Tuning a minibinder against a wasp BESS domain protein

The target is a BESS domain-containing protein from the wasp family Vespidae, and this sequence may be just one domain of it: MAFNWAEGETIKLLILYGQYDCLKYPFDDNFDKKMYRYKAYKHIVDAMNIPSLTIYDCITKIEDLKKQYCYELSKIAVAILCGKLYESQTKYFKLMHDLFFPFVNCDQKEDKITKDMVKDVCTEIDLIEEKKDDEFDMFAKSIAYQLRNISLKSAIELEKKIQDLVTEERLSNIKRSLSSDNIICCCSCSNCVEIRQKNGFELQVTTSNQVFKTKEK

The starting design is a three-helix minibinder of 64 residues: SRLMEYINRLKRITRDYGRSGKVSQEDANDLLNILSDVAQAHRSGAPVRDVKYIAINAAAFLIA

Predicted structure:
Amino acid sequence: MAFNWAEGETIKLLILYGQYDCLKYPFDDNFDKKMYRYKAYKHIVDAMNIPSLTIYDCITKIEDLKKQYCYELSKIAVAILCGKLYESQTKYFKLMHDLFFPFVNCDQKEDKITKDMVKDVCTEIDLIEEKKDDEFDMFAKSIAYQLRNISLKSAIELEKKIQDLVTEERLSNIKRSLSSDNIICCCSCSNCVEIRQKNGFELQVTTSNQVFKTKEK
Amino acid sequence: SRLMEYINRLKRITRDYGRSGKVSQEDANDLLNILSDVAQAHRSGAPVRDVKYIAINAAAFLIA
């Protein structure tokens, strides 16, 4: 997910960043306008010409570089107070100094609401990415494709037969479990459900959302 | 259709944030326009269909 920044790429990013007053100059008329800042970063990503690099990577790297610069500046200040010499080991420190020092005391407010919205957006991505097709998903997709290529009437009839076969097998398995009787299975496998005879709902289990013991309300 | 479903969910989140006042209406409208541009590019057959890219672009607008 995170882009790995080489030194040359970092220097190029800093140079490009410096070309946009709406990004670097807090008193620019467009500094507080997200669309202007967004477009500037989009131009930077295009100019970087790196296939895996995103606008988000560039924004977060610039914020990280500002933090790195402030940390280096604090080390320089401490050294001066102690009568010692400190030289930054960062080759682009001078470039960061030229870009960031004039505005190091300007307020850069943290926006908690923006962080909450970013988190909501990222959660949607994680939900989509976590769904993986397994062997059964791939089989079901193959069946769906084949059903689409026959007459609708035949497809509906086959769909019912397929459903009946699956249901019959599931019922047979439940009967065998109940015959064992004293078995209380709280298995959380994707297909398992409560097996206690007293529960009306045991189990569909499997499916999982099973969350059967969850919010059934 | 899956990508379009995701874009529509992001639009809903954006509208809810704008309606609740959590972001300014100007920012919410700008983000809705970005999402609409992505949807139009997808409908026109552009190769930008990475679901992750869409989410990252929306997040980038908010922190820009």

The site is mostly helical and draws on three stretches of the target, roughly residues 34–42, 50–59 and 113–129, which mix charged and hydrophobic side chains. Every structure and outcome here is computed, not measured in an assay.

1. What happens to affinity when F61E is introduced into the binder? Predicted affinity falls. F61, on helix 3, rests against target K34, M35 and Y38, and with glutamate there the binder cannot be placed reliably. A charged carboxylate is probably a poor substitute for a ring among those side chains.

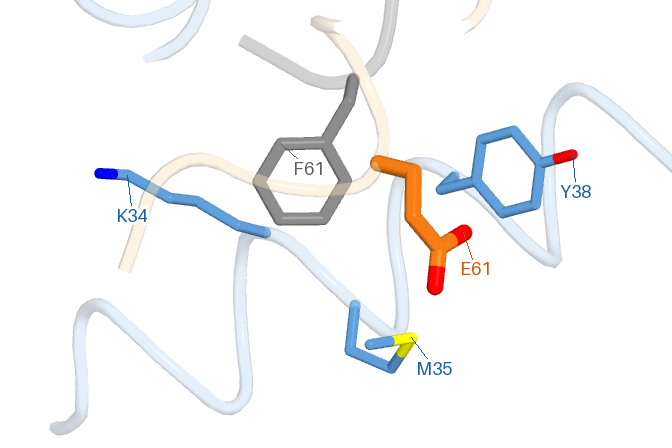
F61E beside target K34, M35 and Y38, with the old side chain gray, the new one orange and target residues blue. In every panel, a dashed line is a polar contact in that particular model; only those that persist from model to model count as bonds in the text.

2. If K52V were made, would binding suffer? Yes, predicted binding would suffer badly. K52, on helix 3, only grazes target I125 and E129, yet the mutant has no dependable docking position. Such light contacts explain little, though losing a positive charge near E129, or valine's weaker helix preference, may matter.

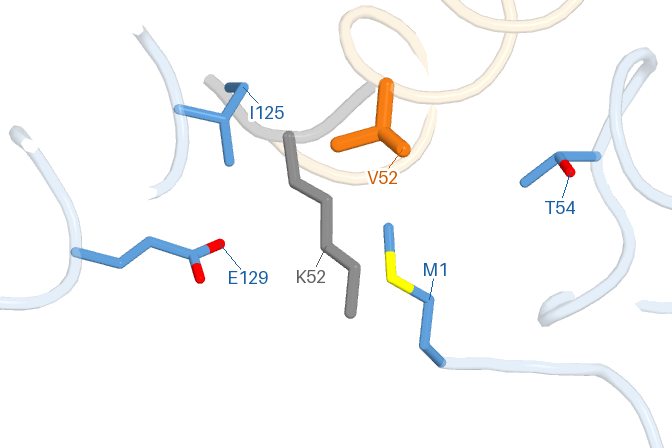
K52V overlaid on the earlier pose, near target T54, I125 and E129.

3. If you tried A64R, what would you anticipate? A steep decline in predicted binding. A64, the binder's last residue, touches target R37 and Y38 and hydrogen-bonds to R37 through its backbone. The mutant's placement is uncertain, perhaps because arginine brings a positive charge up against R37.

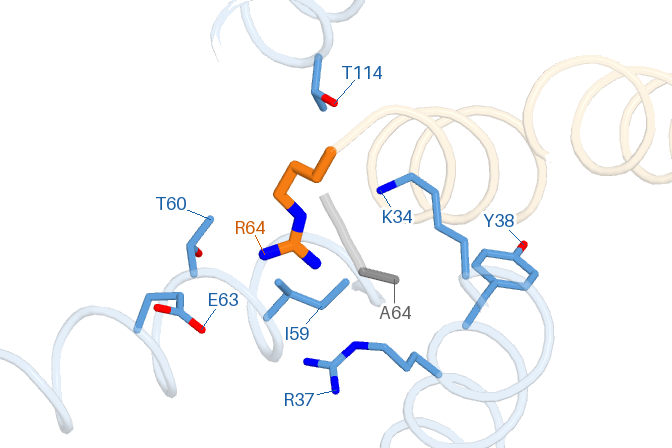
A64R overlaid on the earlier pose, with target K34, R37, Y38 and I59.

4. Compared with the best design so far, does I54E improve binding? Yes, predicted binding improves greatly. I54, on helix 3, has no consistent partner, whereas glutamate forms a salt bridge with target K42. The binder also shifts: its Y6 gains a hydrogen bond to target E124, while its Y17 loses one to target D120. The new charge pair plausibly drives the gain, and I54E is carried forward.

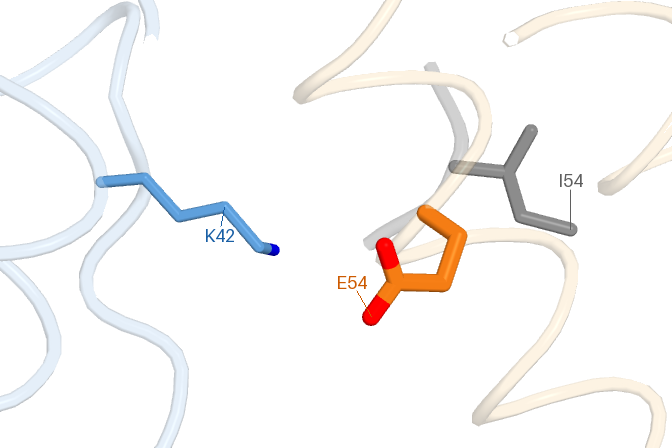
I54E with target K42.

5. What's the likely effect of Y6I? A large predicted loss in binding. Y6, on helix 1, lies against target E124, I125 and I128 and hydrogen-bonds to E124. With isoleucine, no convincing complex emerges, suggesting that the ring's reach, its hydroxyl or both matter.

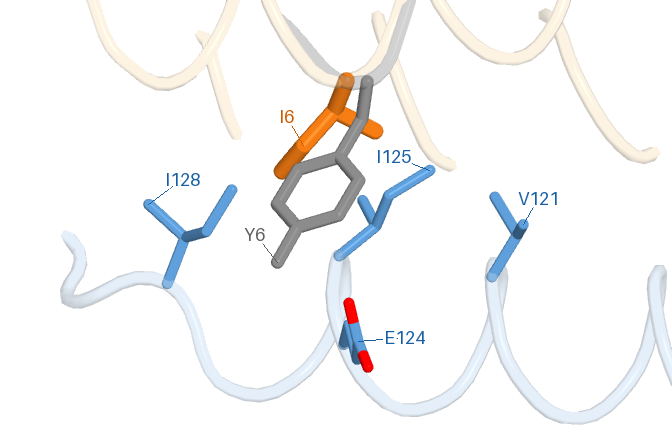
Y6I overlaid on the earlier pose, with target V121, E124, I125 and I128.

6. Would F61Y help or hurt the interaction? Neither, really, in the prediction. Tyrosine keeps the ring's contacts with target K34, M35 and Y38 and adds a hydrogen bond to the M35 backbone. The shared ring seems to be what counts, and F61 stays.

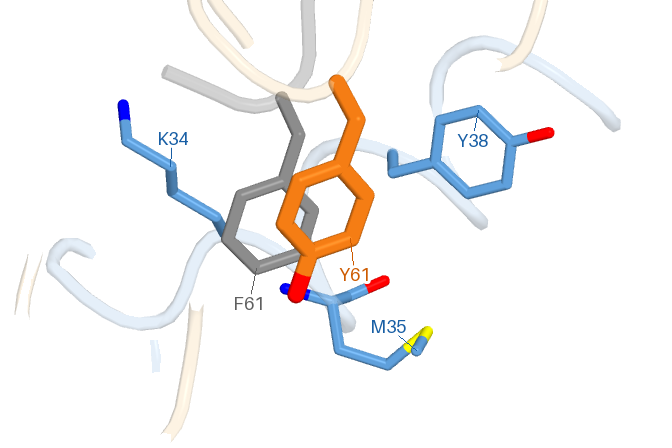
F61Y with target K34, M35 and Y38.

7. What happens to affinity with A60I? Predicted affinity falls sharply. A60, on helix 3, nestles against target I55 and Y56, and the mutant cannot be positioned with confidence. The helix probably sits too close to the target to admit a branched side chain.

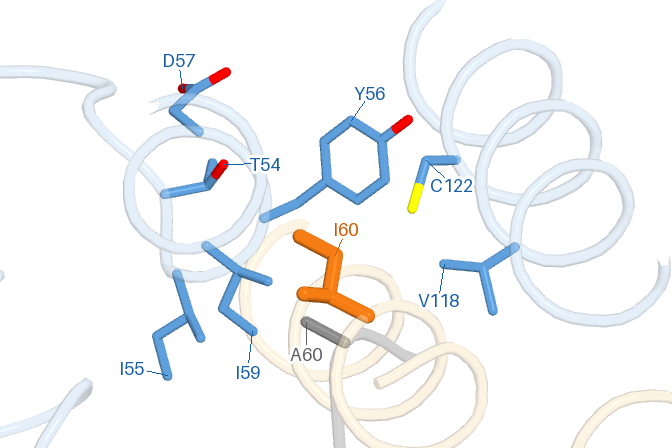
A60I overlaid on the earlier pose, with target I55, Y56, I59 and V118.

8. If A60Y were made, would binding suffer? Yes, modelled binding would suffer severely. Tyrosine still meets target Y56 but loses I55, and binder Y6 gives up its hydrogen bond to target E124. With both isoleucine and tyrosine faring poorly, limited room is the likely explanation.

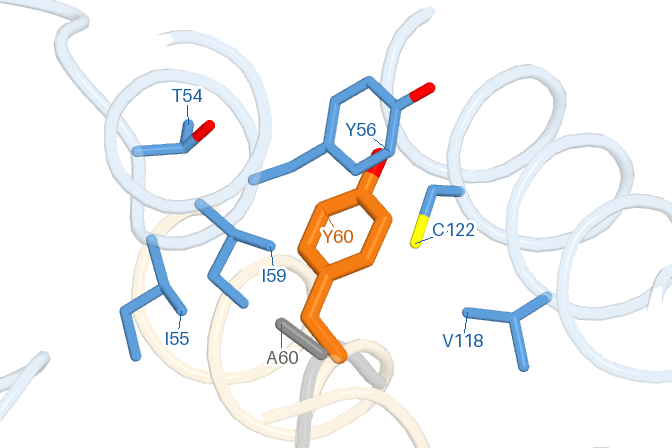
A60Y with target I55, Y56, I59 and V118.

9. What would you anticipate from Y53K? An improvement in predicted binding. Y53, on helix 3, leans on target L53 and T54 and hydrogen-bonds to the L53 backbone. Lysine gives up that packing but bonds to the backbones of both target P51 and L53. Its flexible, amine-tipped chain may better suit this loop's carbonyls. Y53K joins I54E in the best design so far.

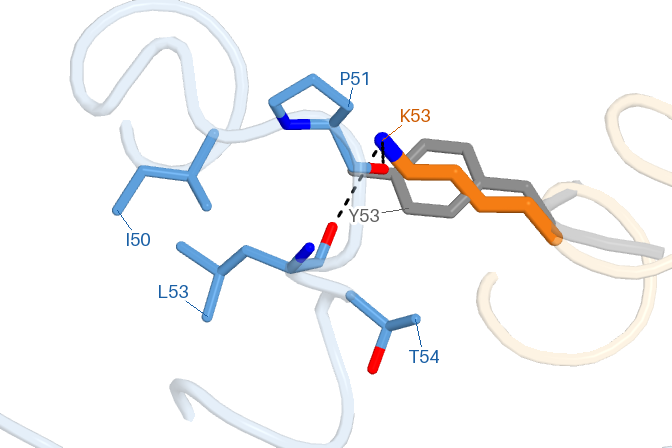
Y53K with target I50, P51, L53 and T54, the old binder overlaid on the new pose.

10. Does F61W bind better than the best design so far? No, predicted binding declines steeply. Tryptophan keeps target Y38 but loses K34 and M35. The binder shifts, and its D27 and D30 also part from K34 and M35, respectively. The double ring appears too bulky for a spot that accepts phenylalanine or tyrosine.

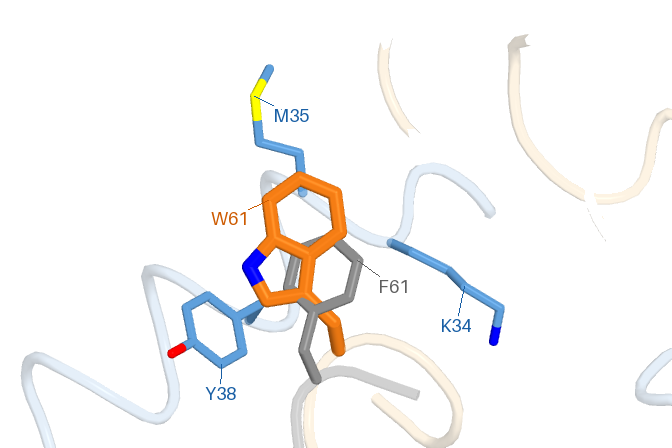
F61W with target K34, M35 and Y38.

11. What's the likely effect of R9H? No real change in predicted binding. R9, on helix 1, forms a salt bridge with target E124, while histidine merely brushes target V121. The bridge may be dispensable, or offset by new contacts such as binder D27's hydrogen bond to the target K34 backbone. R9 stays.

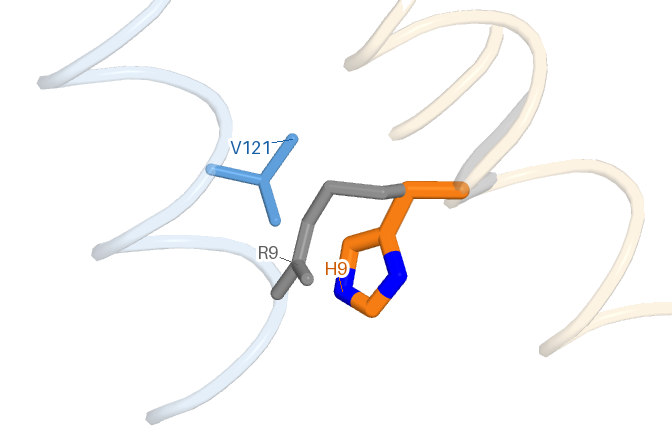
R9H with target V121, the old binder overlaid on the new pose.

12. Would A64L help or hurt? Neither, as modelled. Leucine keeps target R37 and Y38, reaches target Y41 and I59, and moves its backbone hydrogen bond from R37 to target K34. Losses elsewhere, including binder L62's bond to K34, may cancel the gains. A64 stays, but leucine's fit suggests that arginine's trouble is not simply being larger than alanine.

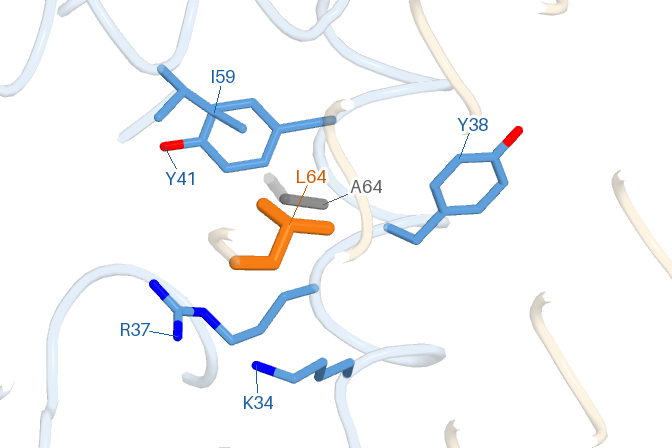
A64L with target K34, R37, Y38, Y41 and I59.

13. What happens to affinity when R2K is introduced? Computed affinity drops a long way. Neither arginine nor lysine makes lasting contact with the target from this spot on helix 1, and both are positive. The contacts do not explain this result.

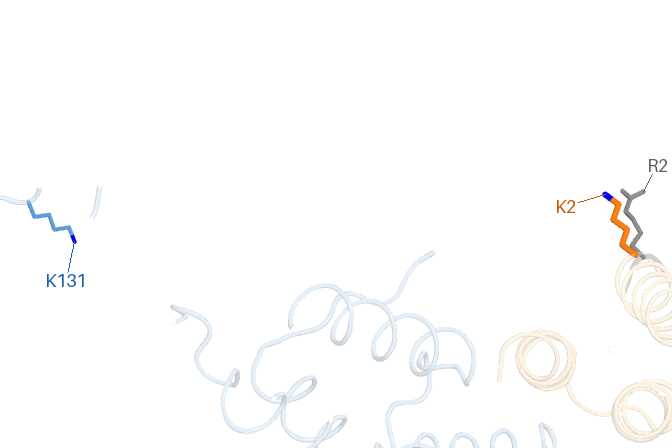
R2K with target K131.

14. If D27F were made, would binding suffer? Yes, heavily, according to the prediction. D27, on helix 2, sits against target K34, while phenylalanine finds no stable partner. The binder moves, and its D30 and I34 lose target M35 and Y38, respectively. A small acidic residue probably suits the neighboring lysine better than a bulky ring does.

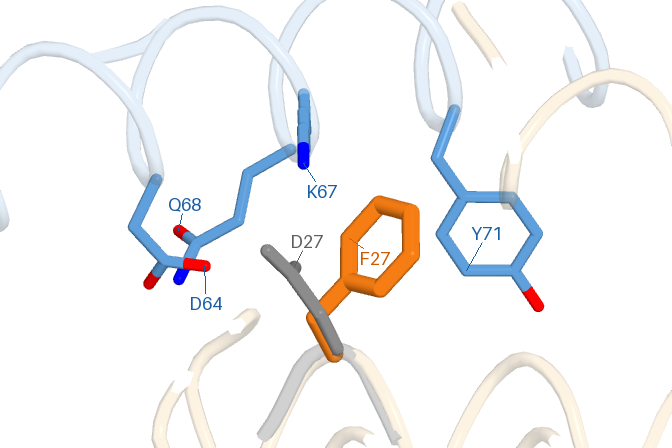
D27F with target D64, K67, Q68 and Y71, the old binder overlaid on the new pose.

15. If you tried Y17F, what would you expect? Essentially no change in predicted binding. Y17, on helix 1, contacts target M117 and hydrogen-bonds to target D120. Phenylalanine lacks the hydroxyl and meets target T114 instead, so that bond looks optional. Y17 stays.

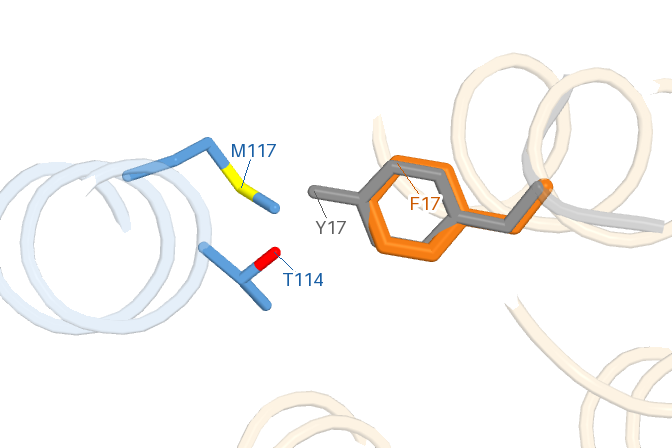
Y17F with target T114 and M117, the old binder overlaid on the new pose.

16. Does I13L improve on the best design so far? No, predicted binding is on a par. This helix 1 position trades contact with target E124 for target M117, apparently an even exchange between hydrophobic side chains of the same size. I13 stays.

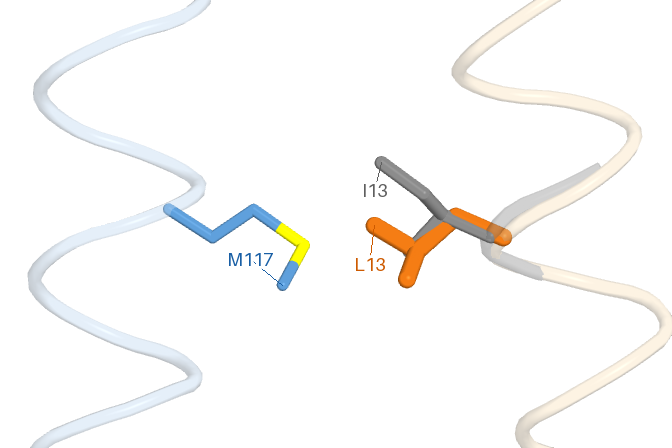
I13L with target M117, the old binder overlaid on the new pose.

17. What's the likely effect of L3E? A large loss in predicted binding. L3, on helix 1, has no persistent target contact in the best design so far, yet the mutant yields no trustworthy complex. Lost contacts cannot account for this, though repulsion from the target's nearby acidic residues might.

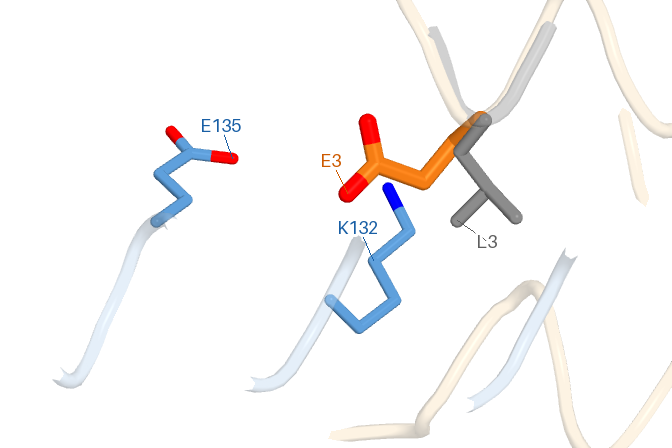
L3E overlaid on the earlier pose, with target K132 and E135.

The best design overall carries I54E and Y53K. Its interface is confidently modelled, and it is predicted to bind far better than the start: SRLMEYINRLKRITRDYGRSGKVSQEDANDLLNILSDVAQAHRSGAPVRDVKKEAINAAAFLIA

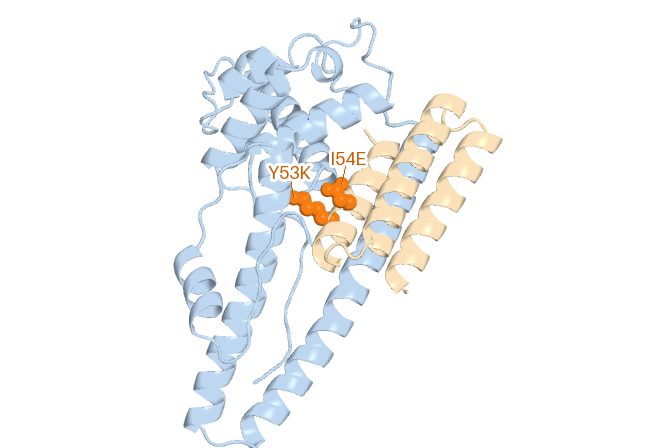
The final complex, with the target pale blue, the binder pale orange and the side chains changed by I54E and Y53K as orange spheres.

So what does this target want? The predictions favor an interface built around binder helix 3, with a small alanine at 60 against target I55 and Y56, and a single aromatic ring at 61 against target K34, M35 and Y38. Binder I56 and I63 add hydrophobic packing, though no edit tests them. Alongside these, they favor glutamate at 54, which pairs with target K42 when introduced (although that bridge is not among the final model's contacts), and lysine at 53 for the backbone of target P51 and L53. On the other helices, they favor tyrosine at 6 against target L127 and I128, and aspartate at 27 beside target K34.

Binder positions 9, 13 and 17 tolerate the edits tried, and 64 accepts alanine or leucine. The predictions argue against bulk at 60, glutamate or tryptophan at 61, arginine at 64, isoleucine at 6 and phenylalanine at 27. They also favor keeping binder R2, L3 and K52, where the edits tried are costly even though little direct contact is at stake.